The target is an acyl-CoA thioesterase from Halobacteriaceae.

Target sequence: MFEYTRTVAVRYQDFDTVGVANNATFATLVEEGRRYYLEDHLGISLDDSRVVLAHLEFDFERPVTEPTSVEVAVRAEDVGSSSFTLAYEVTQHGERIATAQSTQVAVDDAGRPRDLPESWRDALA

Starting minibinder: MSERAREVLETLRRVHEKAGMSEESFERLAAEVREAFATGEEDVLVFEFEAKNGHTRMIQFNL

Predicted complex (target, then binder):
Amino acid sequence: MFEYTRTVAVRYQDFDTVGVANNATFATLVEEGRRYYLEDHLGISLDDSRVVLAHLEFDFERPVTEPTSVEVAVRAEDVGSSSFTLAYEVTQHGERIATAQSTQVAVDDAGRPRDLPESWRDALA
Amino acid sequence: MSERAREVLETLRRVHEKAGMSEESFERLAAEVREAFATGEEDVLVFEFEAKNGHTRMIQFNL
């Protein structure tokens, strides 16, 4: 169950010539939801920390054909030693458009994985 | 092979097993991952494929 949802705009430039938002646009929409979730909802400052996005997955169920907005729901799923996974649900007009999952890794100055700060672990729990 | 390459291939395998991409597609994508790490020329890989449920799936790896 998702308890955090954010409305994210879908812009005209996000659509291809056949009137369907391309798959790369979903990465942008999800990243906006991710930033709001981490920074606004959980208070995790991405500017103060080295966090890399290891991978991002999408399951596209329905096309987005209207350049208005979508709802991006976000929740934490798995919290490891140096990594954590967020799950996403993208809806428009109450219908599920896509689901997504992203894995973030905290890294040190050399780019090596490091332990998540305890405050992050508490917030993601 | 590097630890990151192993992690990427493990993730790709989990997606293959869960989503049911064709074996030919999986082998091709795995080869692309290995090539990207061998050359060191790519920072990002983006793969699209059709899953067994008919949905299009996309996975992006930041290397």

All structures and outcomes here are computed predictions, with no affinity measured.

Round 1 makes Gln60→Ile/Asn62→Tyr in the binder's second strand, and the pair comes out ahead of the starting design in the prediction. Both positions keep their backbone hydrogen bonds to the target strand, at Leu56 and Ala54 respectively. Ile60 adds packing against target Leu56. Tyr62 gives up the asparagine's hydrogen bond to the backbone of target Leu53, but extends its packing from Leu53 across Ala54 and His55. Binder Arg57 also trades a salt bridge with target Asp59 for a hydrogen bond to the backbone of target Phe58. Burying more nonpolar surface along the paired strands is the likely benefit, though neither edit can claim it alone. This design becomes the reference, the running best on which further edits are made.

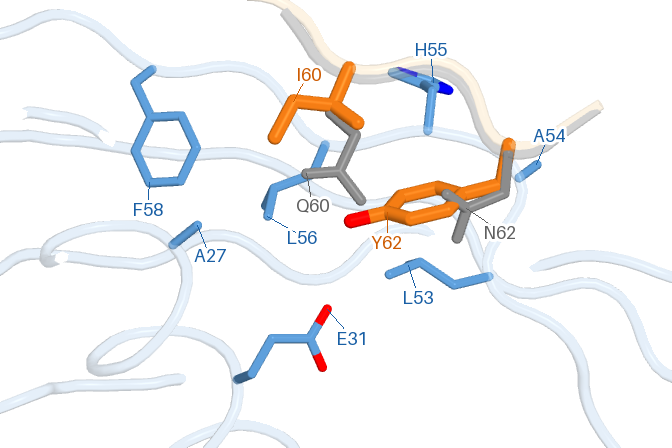
Gln60→Ile/Asn62→Tyr, with old side chains in gray, new ones in orange, and target residues including Leu53, Ala54, His55 and Leu56 in blue. Only one of the repeated predictions is pictured each time, with dashes for its possible hydrogen bonds; the text counts only contacts that most of the models share.

Round 2 tries His16→Met in the binder's first helix, and it comes out ahead. Neither residue makes a lasting contact with the target, so the contacts do not explain the gain. Met16 joins the reference.

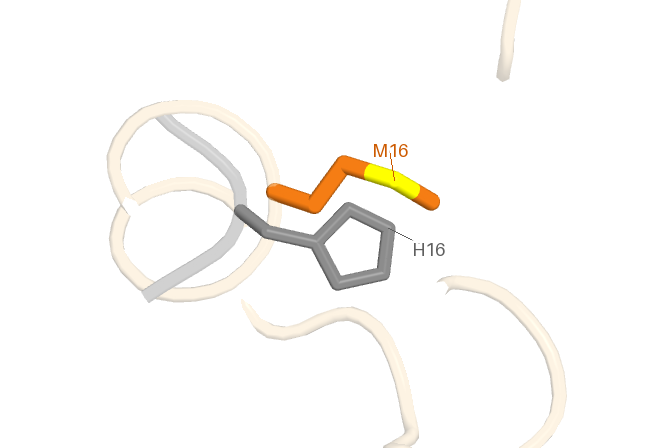
His16→Met, with no target residue near enough to show.

In round 3, Arg14→Asn/Tyr62→Phe finishes about level with the reference. Asn14 loses the arginine's salt bridge to target Glu57, while Phe62 keeps the backbone pairing and the packing against target Leu53, Ala54 and His55. Unless the edits offset each other, neither that salt bridge nor the tyrosine hydroxyl seems essential here. Neither edit is kept.

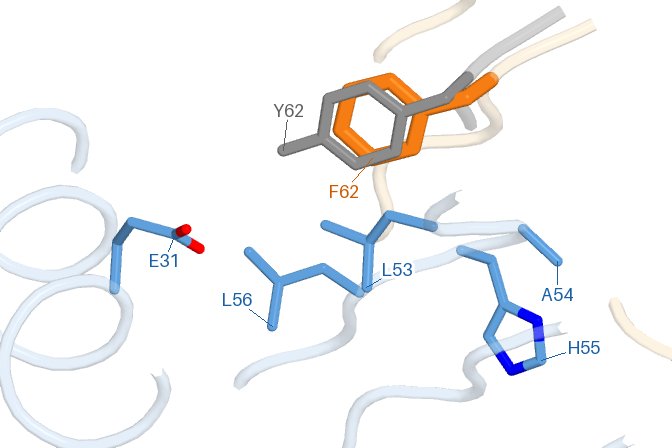
Tyr62→Phe beside target Leu53, Ala54 and His55.

Round 4, Glu48→Lys/Phe61→Pro, falls far behind in the prediction. In the reference, Glu48 on the binder's first strand hydrogen-bonds to target Asn23, and binder Phe61 rests against target His55. The variant cannot be placed reliably on the target, so its contacts are unknown. Proline lacks a backbone NH and fits poorly within a strand, so it may distort the pairing segment, but the charge reversal at position 48 could also contribute. Both edits are dropped.

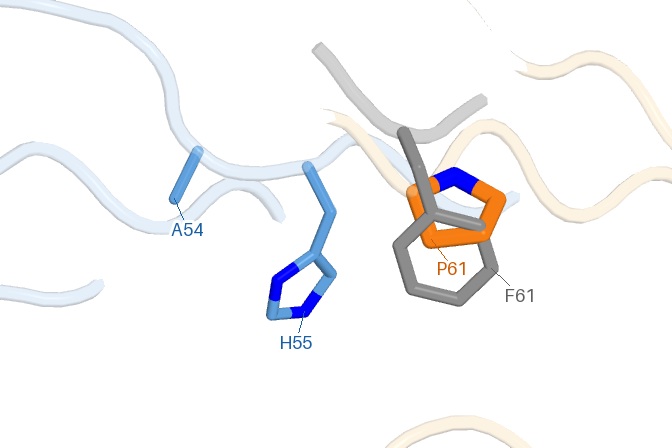
Phe61→Pro overlaid on the reference's pose, near target Ala54 and His55.

Round 5 puts Val15→Phe/Ala19→Gly into the first helix and comes out ahead. Val15 only grazes target Glu57, whereas Phe15 packs against it, plausibly because the ring can reach the nonpolar part of the glutamate side chain. Position 19 has no stable target contact before or after. Binder Arg57 moves its salt bridge from target Glu57 to Asp59 and loses its hydrogen bond to target Phe58. The contacts point to Phe15, although this round cannot separate the edits. Both enter the reference.

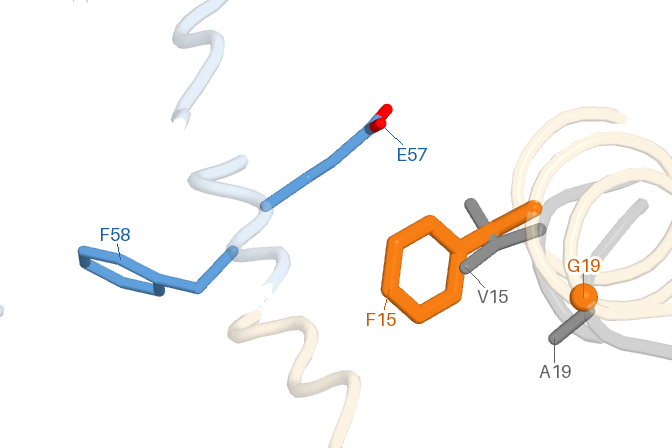
Val15→Phe/Ala19→Gly with target Glu57 and Phe58.

With Phe15→Ile in round 6, the design lands far behind. Isoleucine, like the earlier valine, hardly reaches target Glu57. Binder Arg14 loses its salt bridge to that glutamate, binder Arg57 switches back to it from target Asp59, and binder His55 stops packing against target Phe60. This single edit suggests that being hydrophobic is not enough at position 15, and that the ring's reach and shape matter. Phe15 stays.

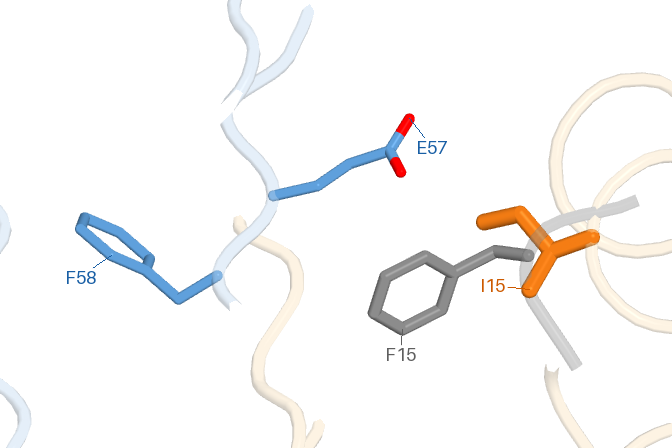
Phe15→Ile with target Glu57 and Phe58.

Round 7 tests Glu10→Arg/Thr11→Ile, and the prediction is essentially unchanged. Binder position 10 has no steady partner on the target with either charge, and Ile11 lies against target His55 as Thr11 does. Either β-branched side chain appears to serve there. The reference remains as it is.

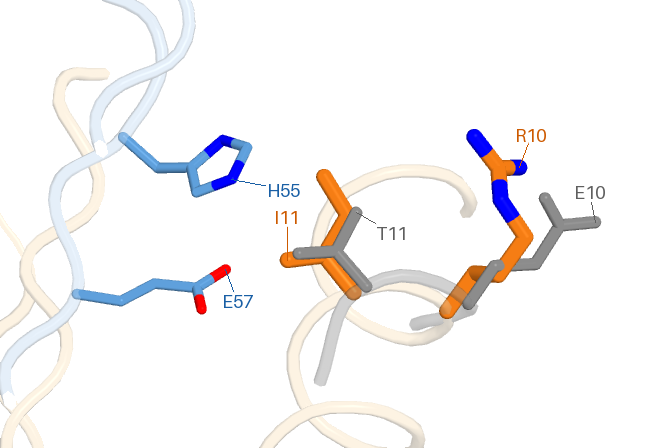
Glu10→Arg/Thr11→Ile with target His55 and Glu57.

Round 8 combines Glu10→Arg/Ile59→Val and comes out about even. Arg10 again makes no lasting contact, and Val59 preserves the isoleucine's packing against target Glu57. The extra carbon of isoleucine seems to add little. Neither edit is adopted.

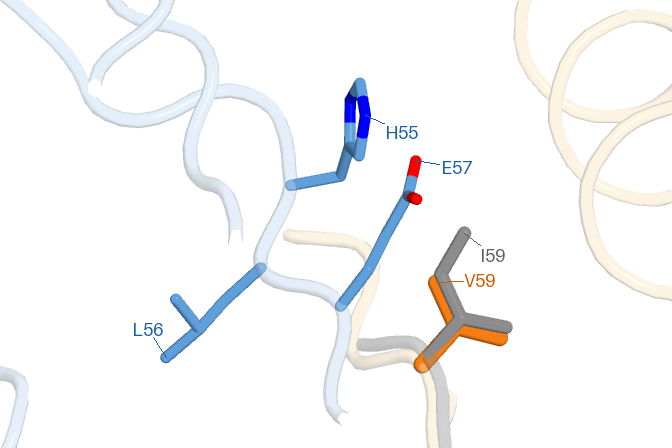
Ile59→Val beside target His55, Leu56 and Glu57.

In round 9, Ile60→Met/Tyr62→Leu comes out behind. Both backbone pairings survive, and Met60 still packs against target Leu56. Leu62, however, packs only against target Leu53, giving up the ring's coverage of Ala54 and His55. That smaller footprint is a plausible cause, though replacing a strand-favoring isoleucine with flexible methionine may also cost something. The reference keeps Ile60 and Tyr62.

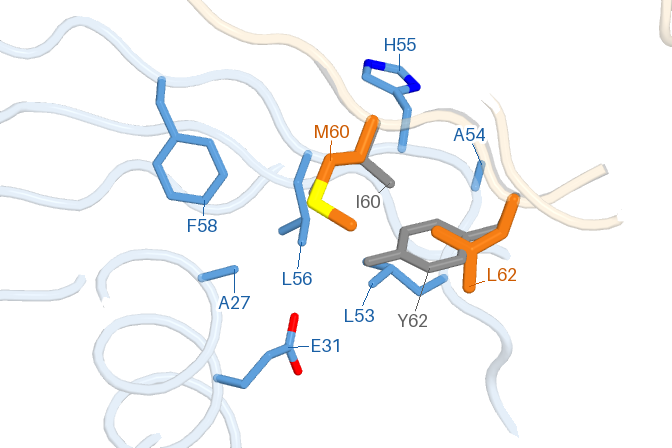
Ile60→Met/Tyr62→Leu along target Leu53, Ala54, His55, Leu56 and Phe58.

Round 10 makes Ala5→Glu/Ile59→Val, which puts the design behind in the prediction. Val59 still meets target Glu57, and binder position 5 has no stable target contact in either form. Elsewhere, binder Lys18 gains a salt bridge to target Glu57 while binder Arg57 loses its bridge to target Asp59. Since Val59 is tolerated in round 8, suspicion falls on Glu5, though no direct contact explains its effect. Both edits are set aside.

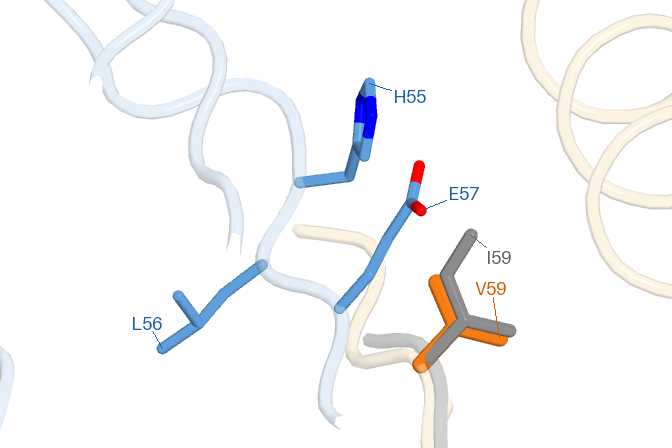
Ile59→Val with target His55, Leu56 and Glu57.

Round 11 brings Arg14→Lys/Ile60→Gly and comes out far behind. Lys14 does not maintain the salt bridge to target Glu57. Gly60 keeps the backbone hydrogen bond with target Leu56 but has no side chain to pack there. Binder Tyr62 exchanges packing against target His55 for Leu56, binder His55 loses its packing against target Phe60, and binder Arg57 loses its bridge to target Asp59. Because round 3 tolerates losing the Arg14 bridge, a gap and a looser strand at Gly60 are the likelier explanation, though lysine is not cleared. The reference stands.

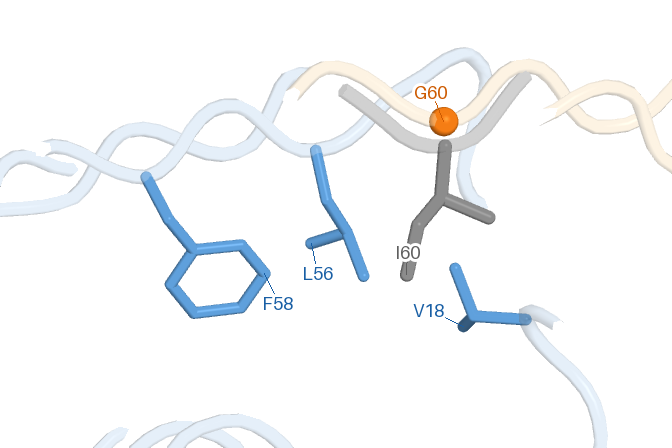
Ile60→Gly near target Val18, Leu56 and Phe58.

Round 12 tries Ile59→Val alone, and it roughly ties with the reference. Both side chains pack against target Glu57, and both have the β-branching that suits a strand. This strengthens the inference that Glu5 is responsible for the setback in round 10. Ile59 is retained.

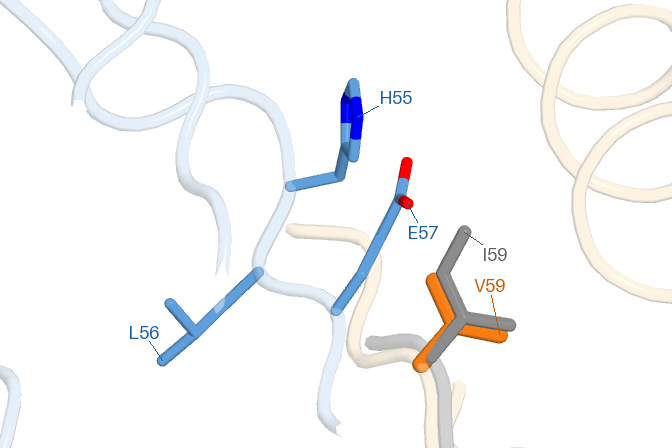
Ile59→Val next to target His55, Leu56 and Glu57.

In round 13, the edits are Ile59→Ser/Tyr62→Phe, and the prediction places them behind. Ser59 replaces packing against target Glu57 with a hydrogen bond to target His55, and binder Arg14 loses its salt bridge to Glu57. Phe62 keeps its backbone pairing and packs against target Leu53 and Ala54, but this time not His55. Given that Phe62 is tolerated in round 3, the small polar serine probably fails to make up for the lost packing. Neither edit carries forward.

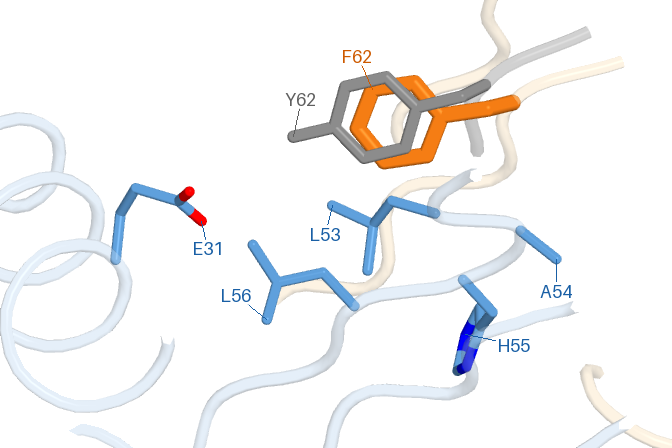
Tyr62→Phe with target Leu53, Ala54, His55 and Leu56.

Round 14, Phe15→Val/Ile60→Glu, ends up far behind. Val15 only brushes target Glu57, and Glu60 keeps the backbone hydrogen bond to target Leu56 while losing the side-chain packing. Either could hurt: the first echoes round 6, and the second puts a charge beside a hydrophobic residue. Their shares cannot be separated, and both are discarded.

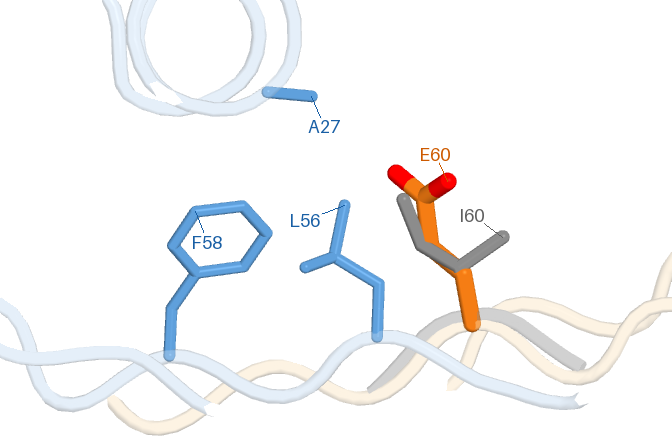
Ile60→Glu near target Ala27, Leu56 and Phe58.

Round 15 tests Arg14→Lys/Ile59→Leu, and the design comes out far behind in the prediction. Lys14 again lacks the salt bridge to target Glu57, although binder Arg57 gains one there. Leu59 packs against target His55 as well as Glu57, so the contacts poorly explain so large a drop. Leucine's lack of β-branching may matter, or lysine may be harmful at position 14 in a way that asparagine is not. The reference is unchanged.

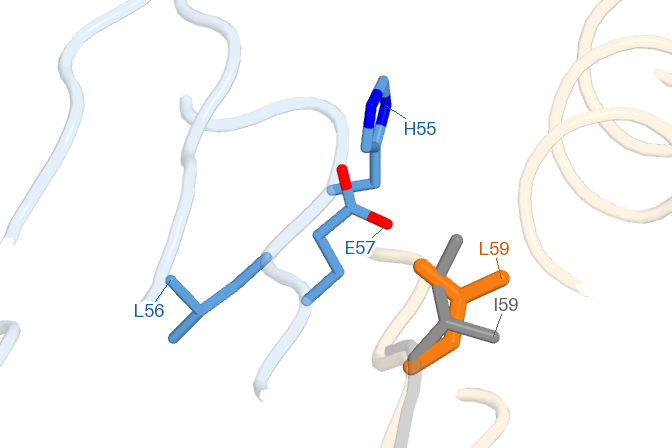
Ile59→Leu beside target His55, Leu56 and Glu57.

Round 16 makes Glu17→Arg in the first helix and leaves the prediction about where it is. Neither side chain engages the target steadily, which is consistent with the charge reversal having little effect. Glu17 stays.

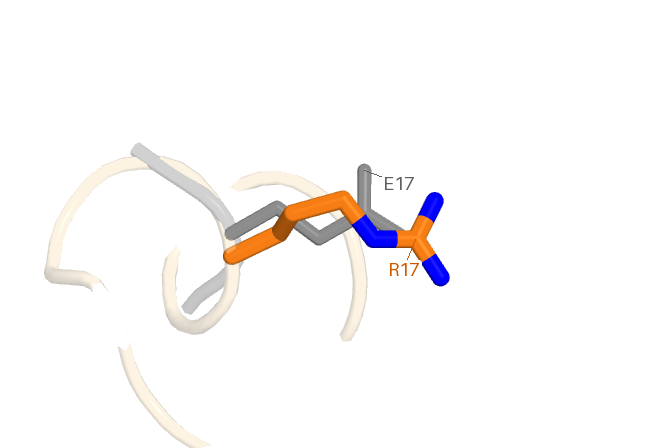
Glu17→Arg, with no target residue close enough to draw.

In round 17, Ile59→Val/Phe61→Leu comes out behind. Val59 holds its contact with target Glu57, but Leu61 only skims target Ala54 and His55, whereas Phe61 packs against His55. Binder Lys18 also replaces Arg14 as the salt-bridge partner of target Glu57. Since Val59 alone makes little difference, losing the ring at position 61 is the probable cause. The edits are not kept.

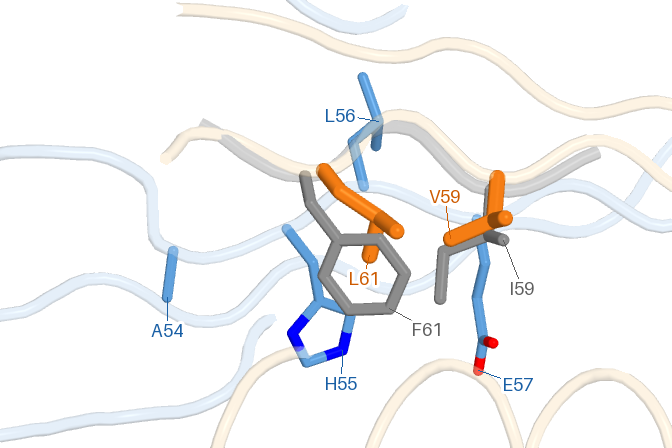
Ile59→Val/Phe61→Leu along target Ala54, His55, Leu56 and Glu57.

The best design overall is the reference from round 5. It carries Val15→Phe/His16→Met/Ala19→Gly/Gln60→Ile/Asn62→Tyr and comes out far ahead of the start, with a confidently predicted interface.

Final sequence: MSERAREVLETLRRFMEKGGMSEESFERLAAEVREAFATGEEDVLVFEFEAKNGHTRMIIFYL

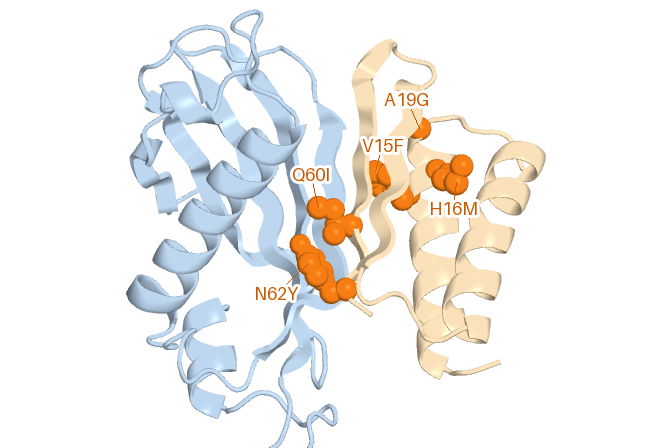
The final complex, with the target in pale blue, the binder in pale orange, and side chains that differ from the start as orange spheres.

Against this target, the predictions favor a binder strand that pairs with the target strand from Leu53 to Phe60. Binder Thr56, Met58, Ile60 and Tyr62 make backbone hydrogen bonds to target Phe60, Phe58, Leu56 and Ala54, respectively. On that binder strand, the preferred side chains are a β-branched hydrophobe at 59 (isoleucine or valine), isoleucine at 60 to cover target Leu56, and aromatic rings at 61 and 62 for target Leu53 through His55. From the helix, binder Phe15 against target Glu57 has the clearest single-edit support, and Met16 is favored for reasons the contacts do not show.

Polar contacts complete the modelled interface: binder Arg4 with the backbone of target Ala54, binder Glu48 with target Asn23, binder His55 and Arg57 with target Asp59, and binder Arg14 with target Glu57. None is tested alone, and the last may be dispensable. Binder positions 10 and 17 appear to accept either charge, and position 11 takes threonine or isoleucine.

The predictions disfavor a short branched residue in place of binder Phe15. With less certainty, because the evidence comes from paired edits, they also argue against serine or leucine at 59, glycine or glutamate at 60, proline or leucine at 61, Met60 together with Leu62, glutamate at 5, and lysine at 14 or 48.